Substitutions in a nanobody against a bacterial thioredoxin family protein

The starting design was a nanobody of 116 residues, modelled with its three binding loops (the CDRs) and a little framework against the loops and a helix of a bacterial thioredoxin family protein.

Here is the target: MKVTIQYFEGCPHWRIADARLRSVLRDLSRNDVHVSLELIESPDHAARVGFHGSPTVLVDGRDPFATGAEPGGMTCRVYATEEGRQGAPTEAQLRTLFTDDKVRNPPN

And here is the starting nanobody: QVQLVESGGGLVRTGGSLRLSCAASGSTDGNYIFKWYRQAPGLQREWIATIFRNGLVIYASSVEGRFTGSRENEETVYLYLNNLEPEDTAVYYCEVFALSPLRFYWGQGTQVTVSS

Backbone model:
């Protein structure tokens, strides 16, 4: 499983998404998940990859938080969350993307 | 693999209510995120709600307060449509985001028609 955080440097909320994601994966003991960062460098780059705005979290190349209403391009993305609108998904939202390692590998 | 069945659509008068359901079957993973969308004739598909595995529900602002999503179990979700208006007329679709393997599945949709 591969997770990519797409971002552009004008929106600092990707740092929050990265920190939350790594905390969630650590809590779930998901060492098998590879996290990478992808810098979106220009509007043309954003268009080529269909960038939904910064930050975007892709799980194996797909955006689980997509709604179809994203403005796209070199913009700061807004997430609807249980705590109101934020610049990144919450830890609770991110946890829903993964199975706890203890559940995947139950004790005998 | 995964099959989706939406149901509960129909004809209702303005101010009425409906309950839509979406049932997923065929997967052994149980890793489903359910999304509700709607599409009116000649318009782009509109996201309505996302129902996460833990029962958390997030809504589009256009329907917040009127529509309620809930999760019955790992394979079945509901969307309660309240205080319906003619502009809510659309085909309502369920989408499932399965995580293992990573795939999207769509249902065939259920028609909701709201008369004046």
């Amino acid at each position: 499983m591969k997770v990519t955080i797409q971002y552009f440097e004008g929106c600092p909320h990707w740092r929050i998404a990265d920190a939350r994601l790594r905390s969630v994966l650590r809590d779930l003991s998901r060492n098998d998940v590879h996290v990478s960062l992808e810098l979106i460098e220009s509007p043309d780059h954003a268009a080529r990859v269909g960038f939904h705005g910064s930050p975007t979290v892709l799980v194996d190349g797909r955006d689980p938080f997509a709604t179809g209403a994203e403005p796209g391009g070199m913009t700061c993305r807004v997430y609807a969350t249980e705590e109101g609108r934020q610049g990144a998904p919450t830890e609770a939202q991110l946890r829903t993307l993964f199975t706890d390692d203890k559940v995947r590998n139950p004790p005998n | 693999q995964v099959q989706l069945v939406e149901s509960g659509g129909g004809l209702v008068r303005t101010g009425g209510s409906l309950r839509l359901s979406c049932a997923a079957s065929g997967s052994t993973d149980g890793n489903y995120i359910f999304k509700w969308y709607r599409q009116a004739p000649g318009l782009q598909r509109e996201w309505i709600a996302t129902i996460f595995r833990n029962g958390l529900v997030i809504y589009a602002s256009s329907v917040e307060g009127r529509f309620t999503g809930s999760r019955e179990n790992e394979e079945t979700v509901y969307l309660y449509l309240n205080n319906l208006e003619p502009e809510d007329t659309a085909v309502y679709y369920c989408e499932v985001f399965a995580l293992s393997p990573l795939r999207f599945y769509w249902g065939q949709g259920t028609q909701v028609t709201v008369s004046s």

Every structure and outcome I describe was computed, and none was measured in a laboratory. Residues are numbered sequentially along each chain, without an antibody scheme.

The binder's CDR2 lay across target F65, the stretch from A80 to E82, and helix residues Q93 and T96. CDR3 covered the region around target R62 and reached L97. From CDR1, K35 met the target's backbone, while framework W47 rested on target T67.

Trial 1 was K35E, replacing a lysine that hydrogen bonded to the backbone of target P64 and A66. From what the model said, this likely diminished binding. The variant could not be placed reliably. Lysine can donate hydrogen bonds to backbone carbonyls and glutamate cannot, which probably accounted for the loss.

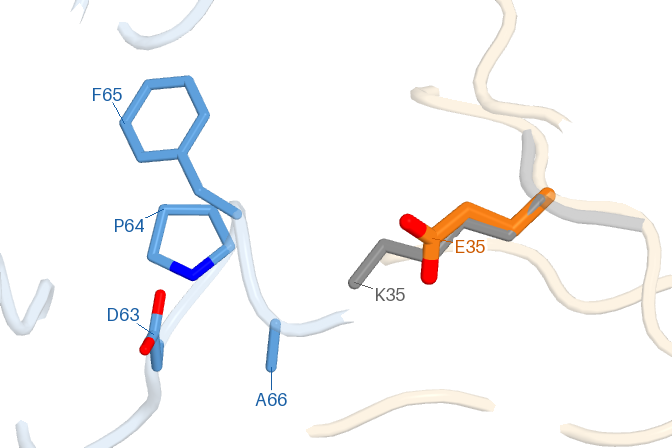
K35E is laid onto the earlier pose near target P64 and A66, with the old side chain gray, the new one orange and target residues blue. Throughout, dashed lines are the polar contacts of just the one model drawn; some don't hold up in repeat predictions, and the text doesn't count them.

Trial 2 combined F52W and N54I in CDR2. F52 had lain against target F65, Q93 and T96, and N54 against T96. The computed verdict was a loss, with no trustworthy pose. Tryptophan may have been too bulky, or isoleucine a poor substitute for a polar loop residue, but I could not separate the two.

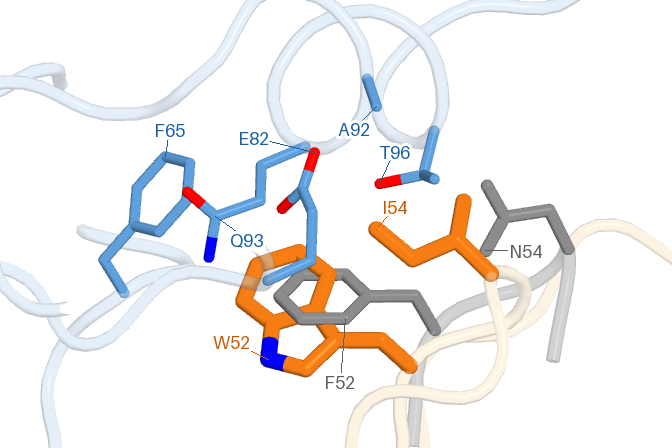
F52W and N54I are shown with target F65, Q93 and T96.

Trial 3, L56S, changed a CDR2 leucine that leaned on target E82. Predicted binding afterwards was weaker, and the binder's position was uncertain. A small, polar serine presumably could not cover the surface that leucine had.

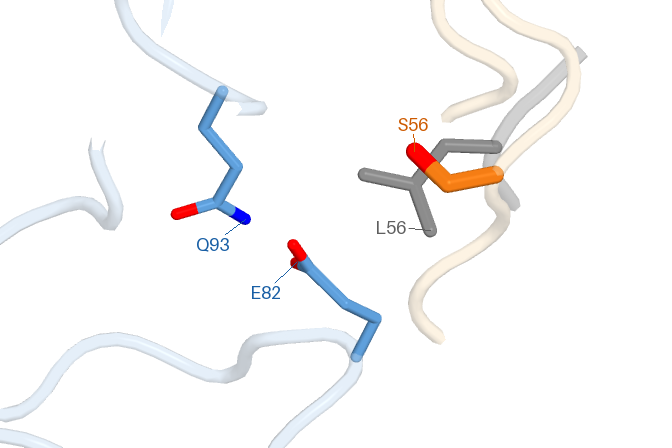
L56S is shown beside target E82 and Q93.

Trial 4 paired L56H, at that same contact with target E82, with F97Y, at a CDR3 ring resting on target R62 and P64. The pair appeared to impair modelled binding, and no dependable pose emerged. Both substitutions added polar groups that may have been costly to bury, though either could have been responsible.

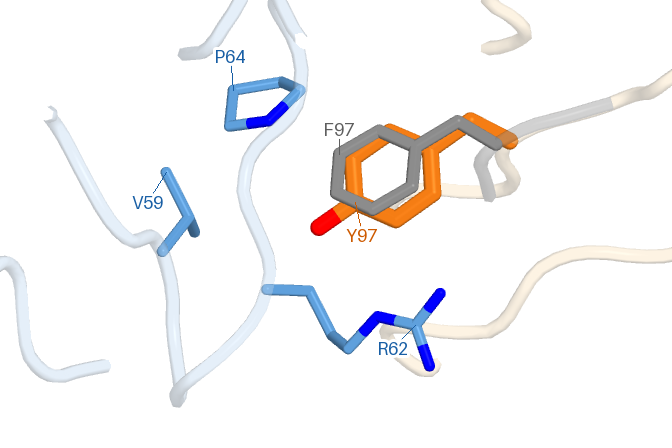
F97Y is laid onto the earlier pose near target V59, R62 and P64.

Trial 5 was R53T, at a CDR2 arginine that only grazed target T96, F98 and T99. The binder ended up binding worse in the prediction, without a settled pose. Such light contacts did not explain the result, although the arginine's reach or charge may have mattered.

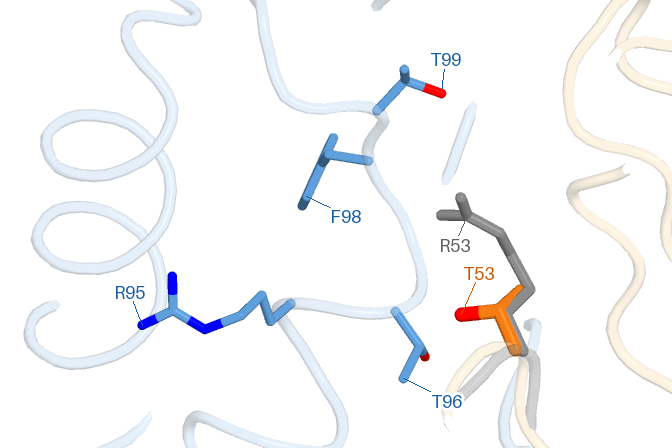
R53T is shown with target R95, T96, F98 and T99.

Trial 6 tried R53H at the same lightly touching arginine. As I read the prediction, this was a loss for binding, and the placement was again unclear. Histidine, like threonine, is shorter than arginine and mostly uncharged, so the same tentative explanation applied.

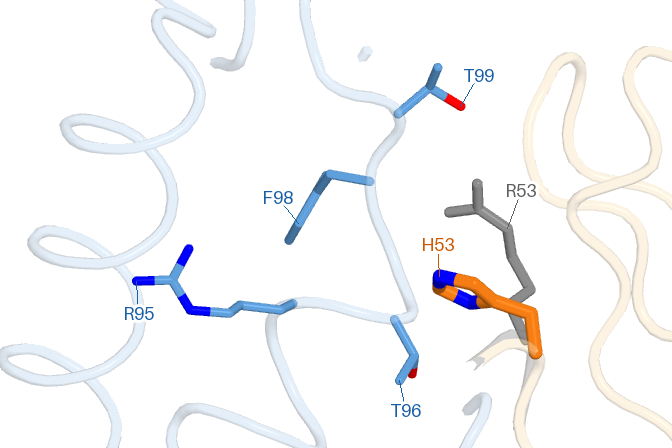
R53H is shown with target R95, T96, F98 and T99.

Trial 7, F97W, enlarged the ring lying against target R62 and P64. According to the model, it likely had little effect on binding, and the starting design remained the best design so far. With no reliable pose, I could not say how the larger ring was accommodated.

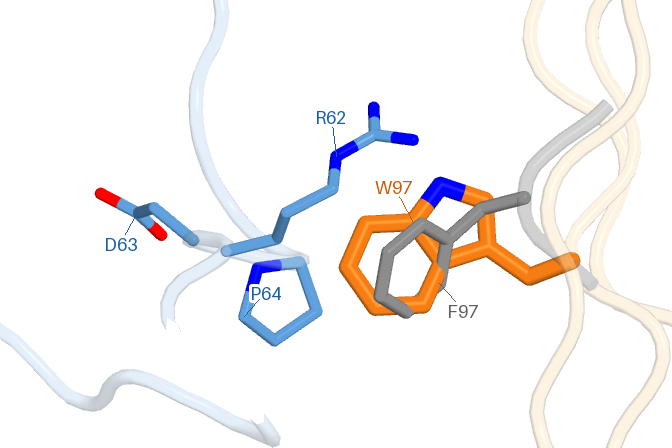
F97W is shown beside target R62, D63 and P64.

Trial 8, I58V, trimmed one carbon from a CDR2 side chain that touched target A80 and T81. The predicted verdict was a large gain, making this the best design so far. Valine kept both contacts, and binder L56 now also reached target A92. My inference is that the smaller residue let CDR2 settle closer to the helix.

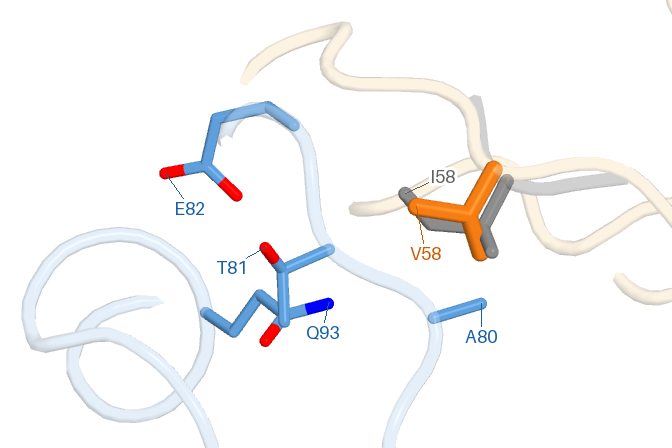
I58V is shown with target A80, T81, E82 and Q93.

Trial 9 added Y59V to that design, replacing a CDR2 tyrosine that just brushed target A80. Binding after this substitution was computed to be weaker, so the tyrosine stayed. Valine made only a glancing contact with target R85. These contacts explained little, though the ring may have supported the binder's own structure.

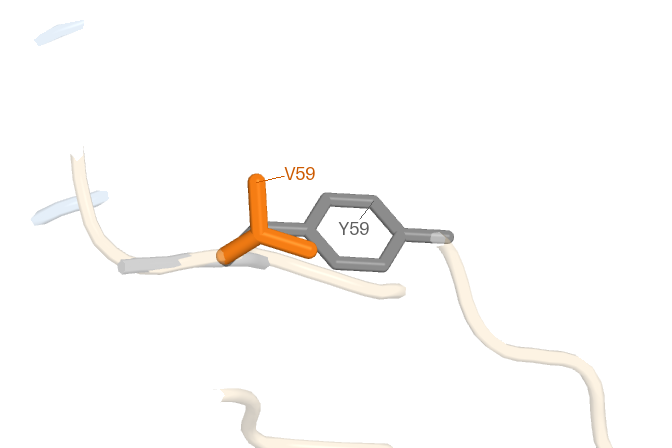
Y59V is shown with no target residue close enough to be drawn.

Trial 10 made F52Y and F97Y together, adding a hydroxyl to the ring against target F65, Q93 and T96 and to the ring against target R62 and P64. This appeared to impair predicted binding severely, leaving no credible pose. Burying a hydroxyl without a partner is a plausible cause. F97Y had now featured in two losing pairs, but neither isolated its effect.

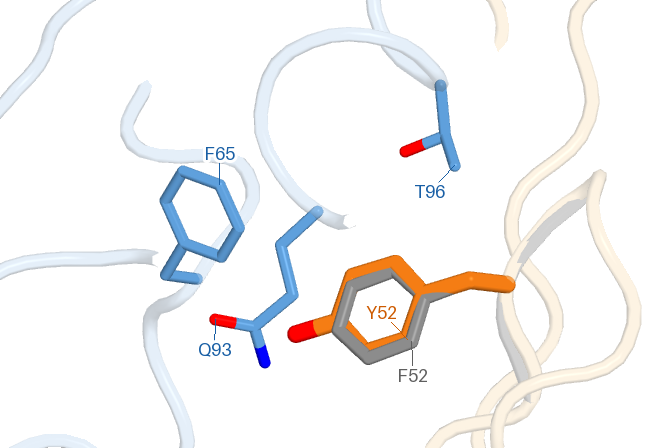
F52Y is laid onto the earlier pose near target F65, Q93 and T96.

Trial 11 was R53Y. In the best design so far, this arginine hydrogen bonded to the backbone of target T96 and F98 and lay against T96. With tyrosine, the binder was expected to bind far worse, and it could not be positioned with confidence. Threonine, histidine and tyrosine all lack arginine's flexible reach and charged, hydrogen-donating tip, which probably suited the carbonyls at the end of the target's helix.

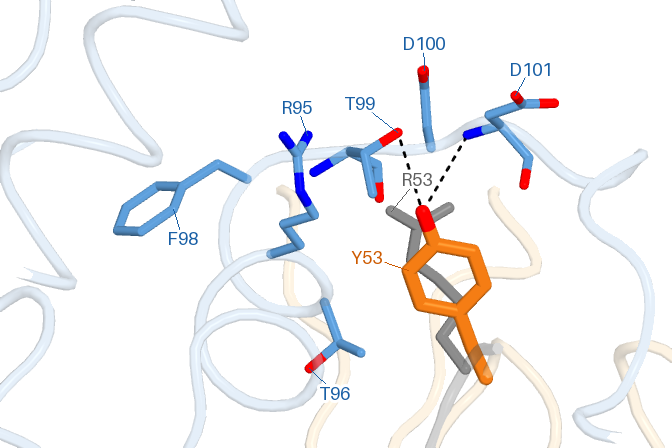
R53Y is shown with target T96, F98, T99, D100 and D101.

Trial 12, N31R, replaced a CDR1 asparagine that scarcely reached target T99. The way I saw it, this was a predicted gain for binding, and it was carried forward with V58. The new arginine hydrogen bonded to the backbone of target T99 and lay against D100, forming a salt bridge. Binder R53 gained hydrogen bonds to target T99, and the backbone of binder L102 bonded to target R62, although binder F52 lost contact with target T96. A long, positive side chain seemed well matched to this acidic loop.

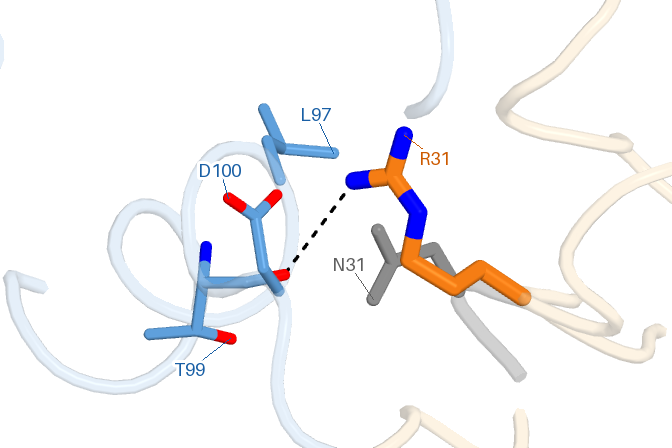
N31R is shown with target L97, T99 and D100.

Trial 13, V58Y, put an aromatic ring where valine touched target A80 and T81. Going by the model, this likely diminished binding greatly, and no convincing pose was found. Valine had beaten both isoleucine and tyrosine, which suggested that space here was tight.

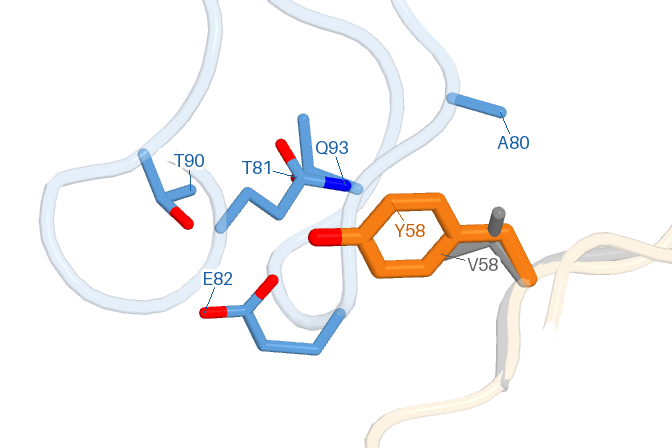
V58Y is laid onto the earlier pose near target A80, T81 and E82.

Trial 14 was D29F, at a CDR1 aspartate in faint contact with target K102. The computed verdict was a large loss. Phenylalanine settled against target R104, but binder R31 lost its packing with target D100, as did binder R53 with target T96. Binder R103 no longer sat near the like charge of target R62, evidently too little compensation. The ring may have disturbed its neighbours, and removing a negative charge near basic target residues may also have hurt.

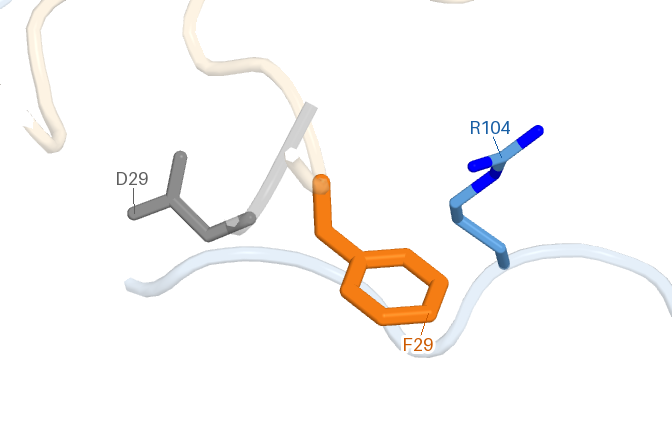
D29F is shown beside target R104.

Trial 15, L99I, moved the branch point of a CDR3 side chain touching target L97. Modelled binding afterwards was weaker, so leucine stayed. Isoleucine still met target L97, but binder L102 traded packing against target V59 for R62. Binder R53 lost a hydrogen bond to target T99, and binder R31 lost its packing with target D100 and came near the positive target R30. I suspect the altered shape nudged the whole interface.

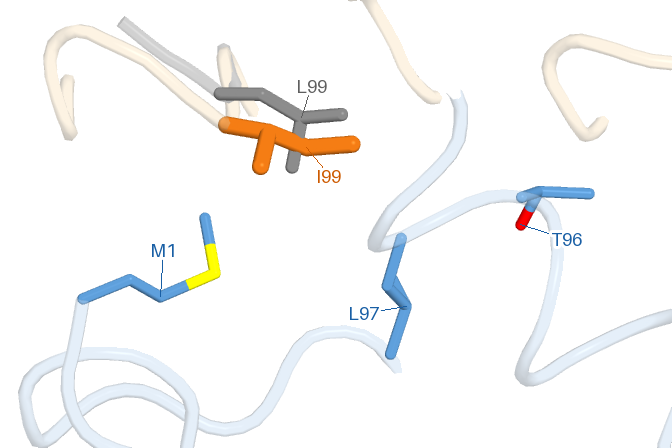
L99I is shown with target M1, T96 and L97.

Trial 16 combined L102M and F104S in CDR3. L102 had touched target V59 and D60, with its backbone bonded to target R62, and F104 had rested on that arginine. Together they appeared to improve predicted binding, and both were kept. Methionine lay against target V59 and R62 and retained the backbone bond, serine hydrogen bonded to R62, and binder F97 gained contact with target D63. Binder R103 was no longer close to target R62, while binder R53 lost its packing with target T96. A flexible chain and a polar partner may have suited R62, but neither substitution could take the credit alone.

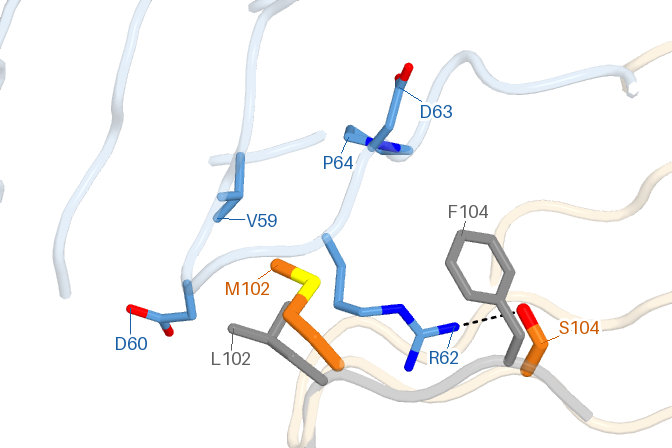
L102M and F104S are shown with target V59, D60, R62 and D63.

The best design overall carried N31R, I58V, L102M and F104S. It had a confidently modelled interface and was predicted to bind far better than the start.

Here is its sequence: QVQLVESGGGLVRTGGSLRLSCAASGSTDGRYIFKWYRQAPGLQREWIATIFRNGLVVYASSVEGRFTGSRENEETVYLYLNNLEPEDTAVYYCEVFALSPMRSYWGQGTQVTVSS

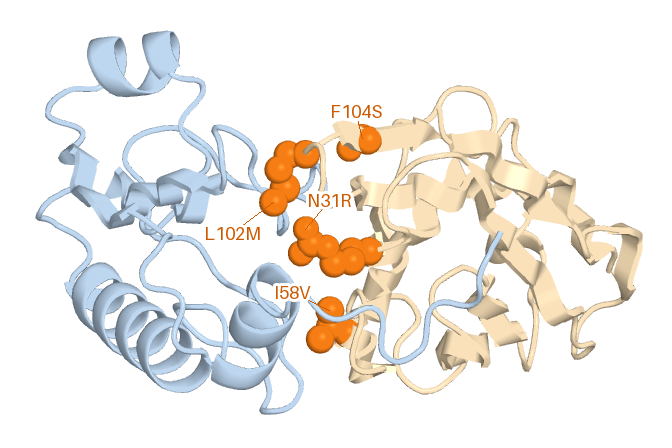
The final complex is shown with the target pale blue, the binder pale orange and the side chains that differ from the start as orange spheres.

So what did this target want from a binder? The predictions favored long, positive hydrogen bond donors: K35 for the backbone of target P64 and A66, and R53 for the backbone around target T96 to D101. They also favored R31 beside target D100, although only its packing persisted in the final model. Binder F52, L56, F97 and L99 supplied nonpolar contact, with a small valine at 58 against target A80 and T81. Around target R62, the preferred combination was flexible M102 with small, polar S104.

The predictions argued against reversing the charge at binder position 35, replacing R53, adding bulk at 58 or putting serine at 56, and against D29F, Y59V and L99I. Larger or more polar rings at 52 also fared poorly, though only ever alongside a second substitution.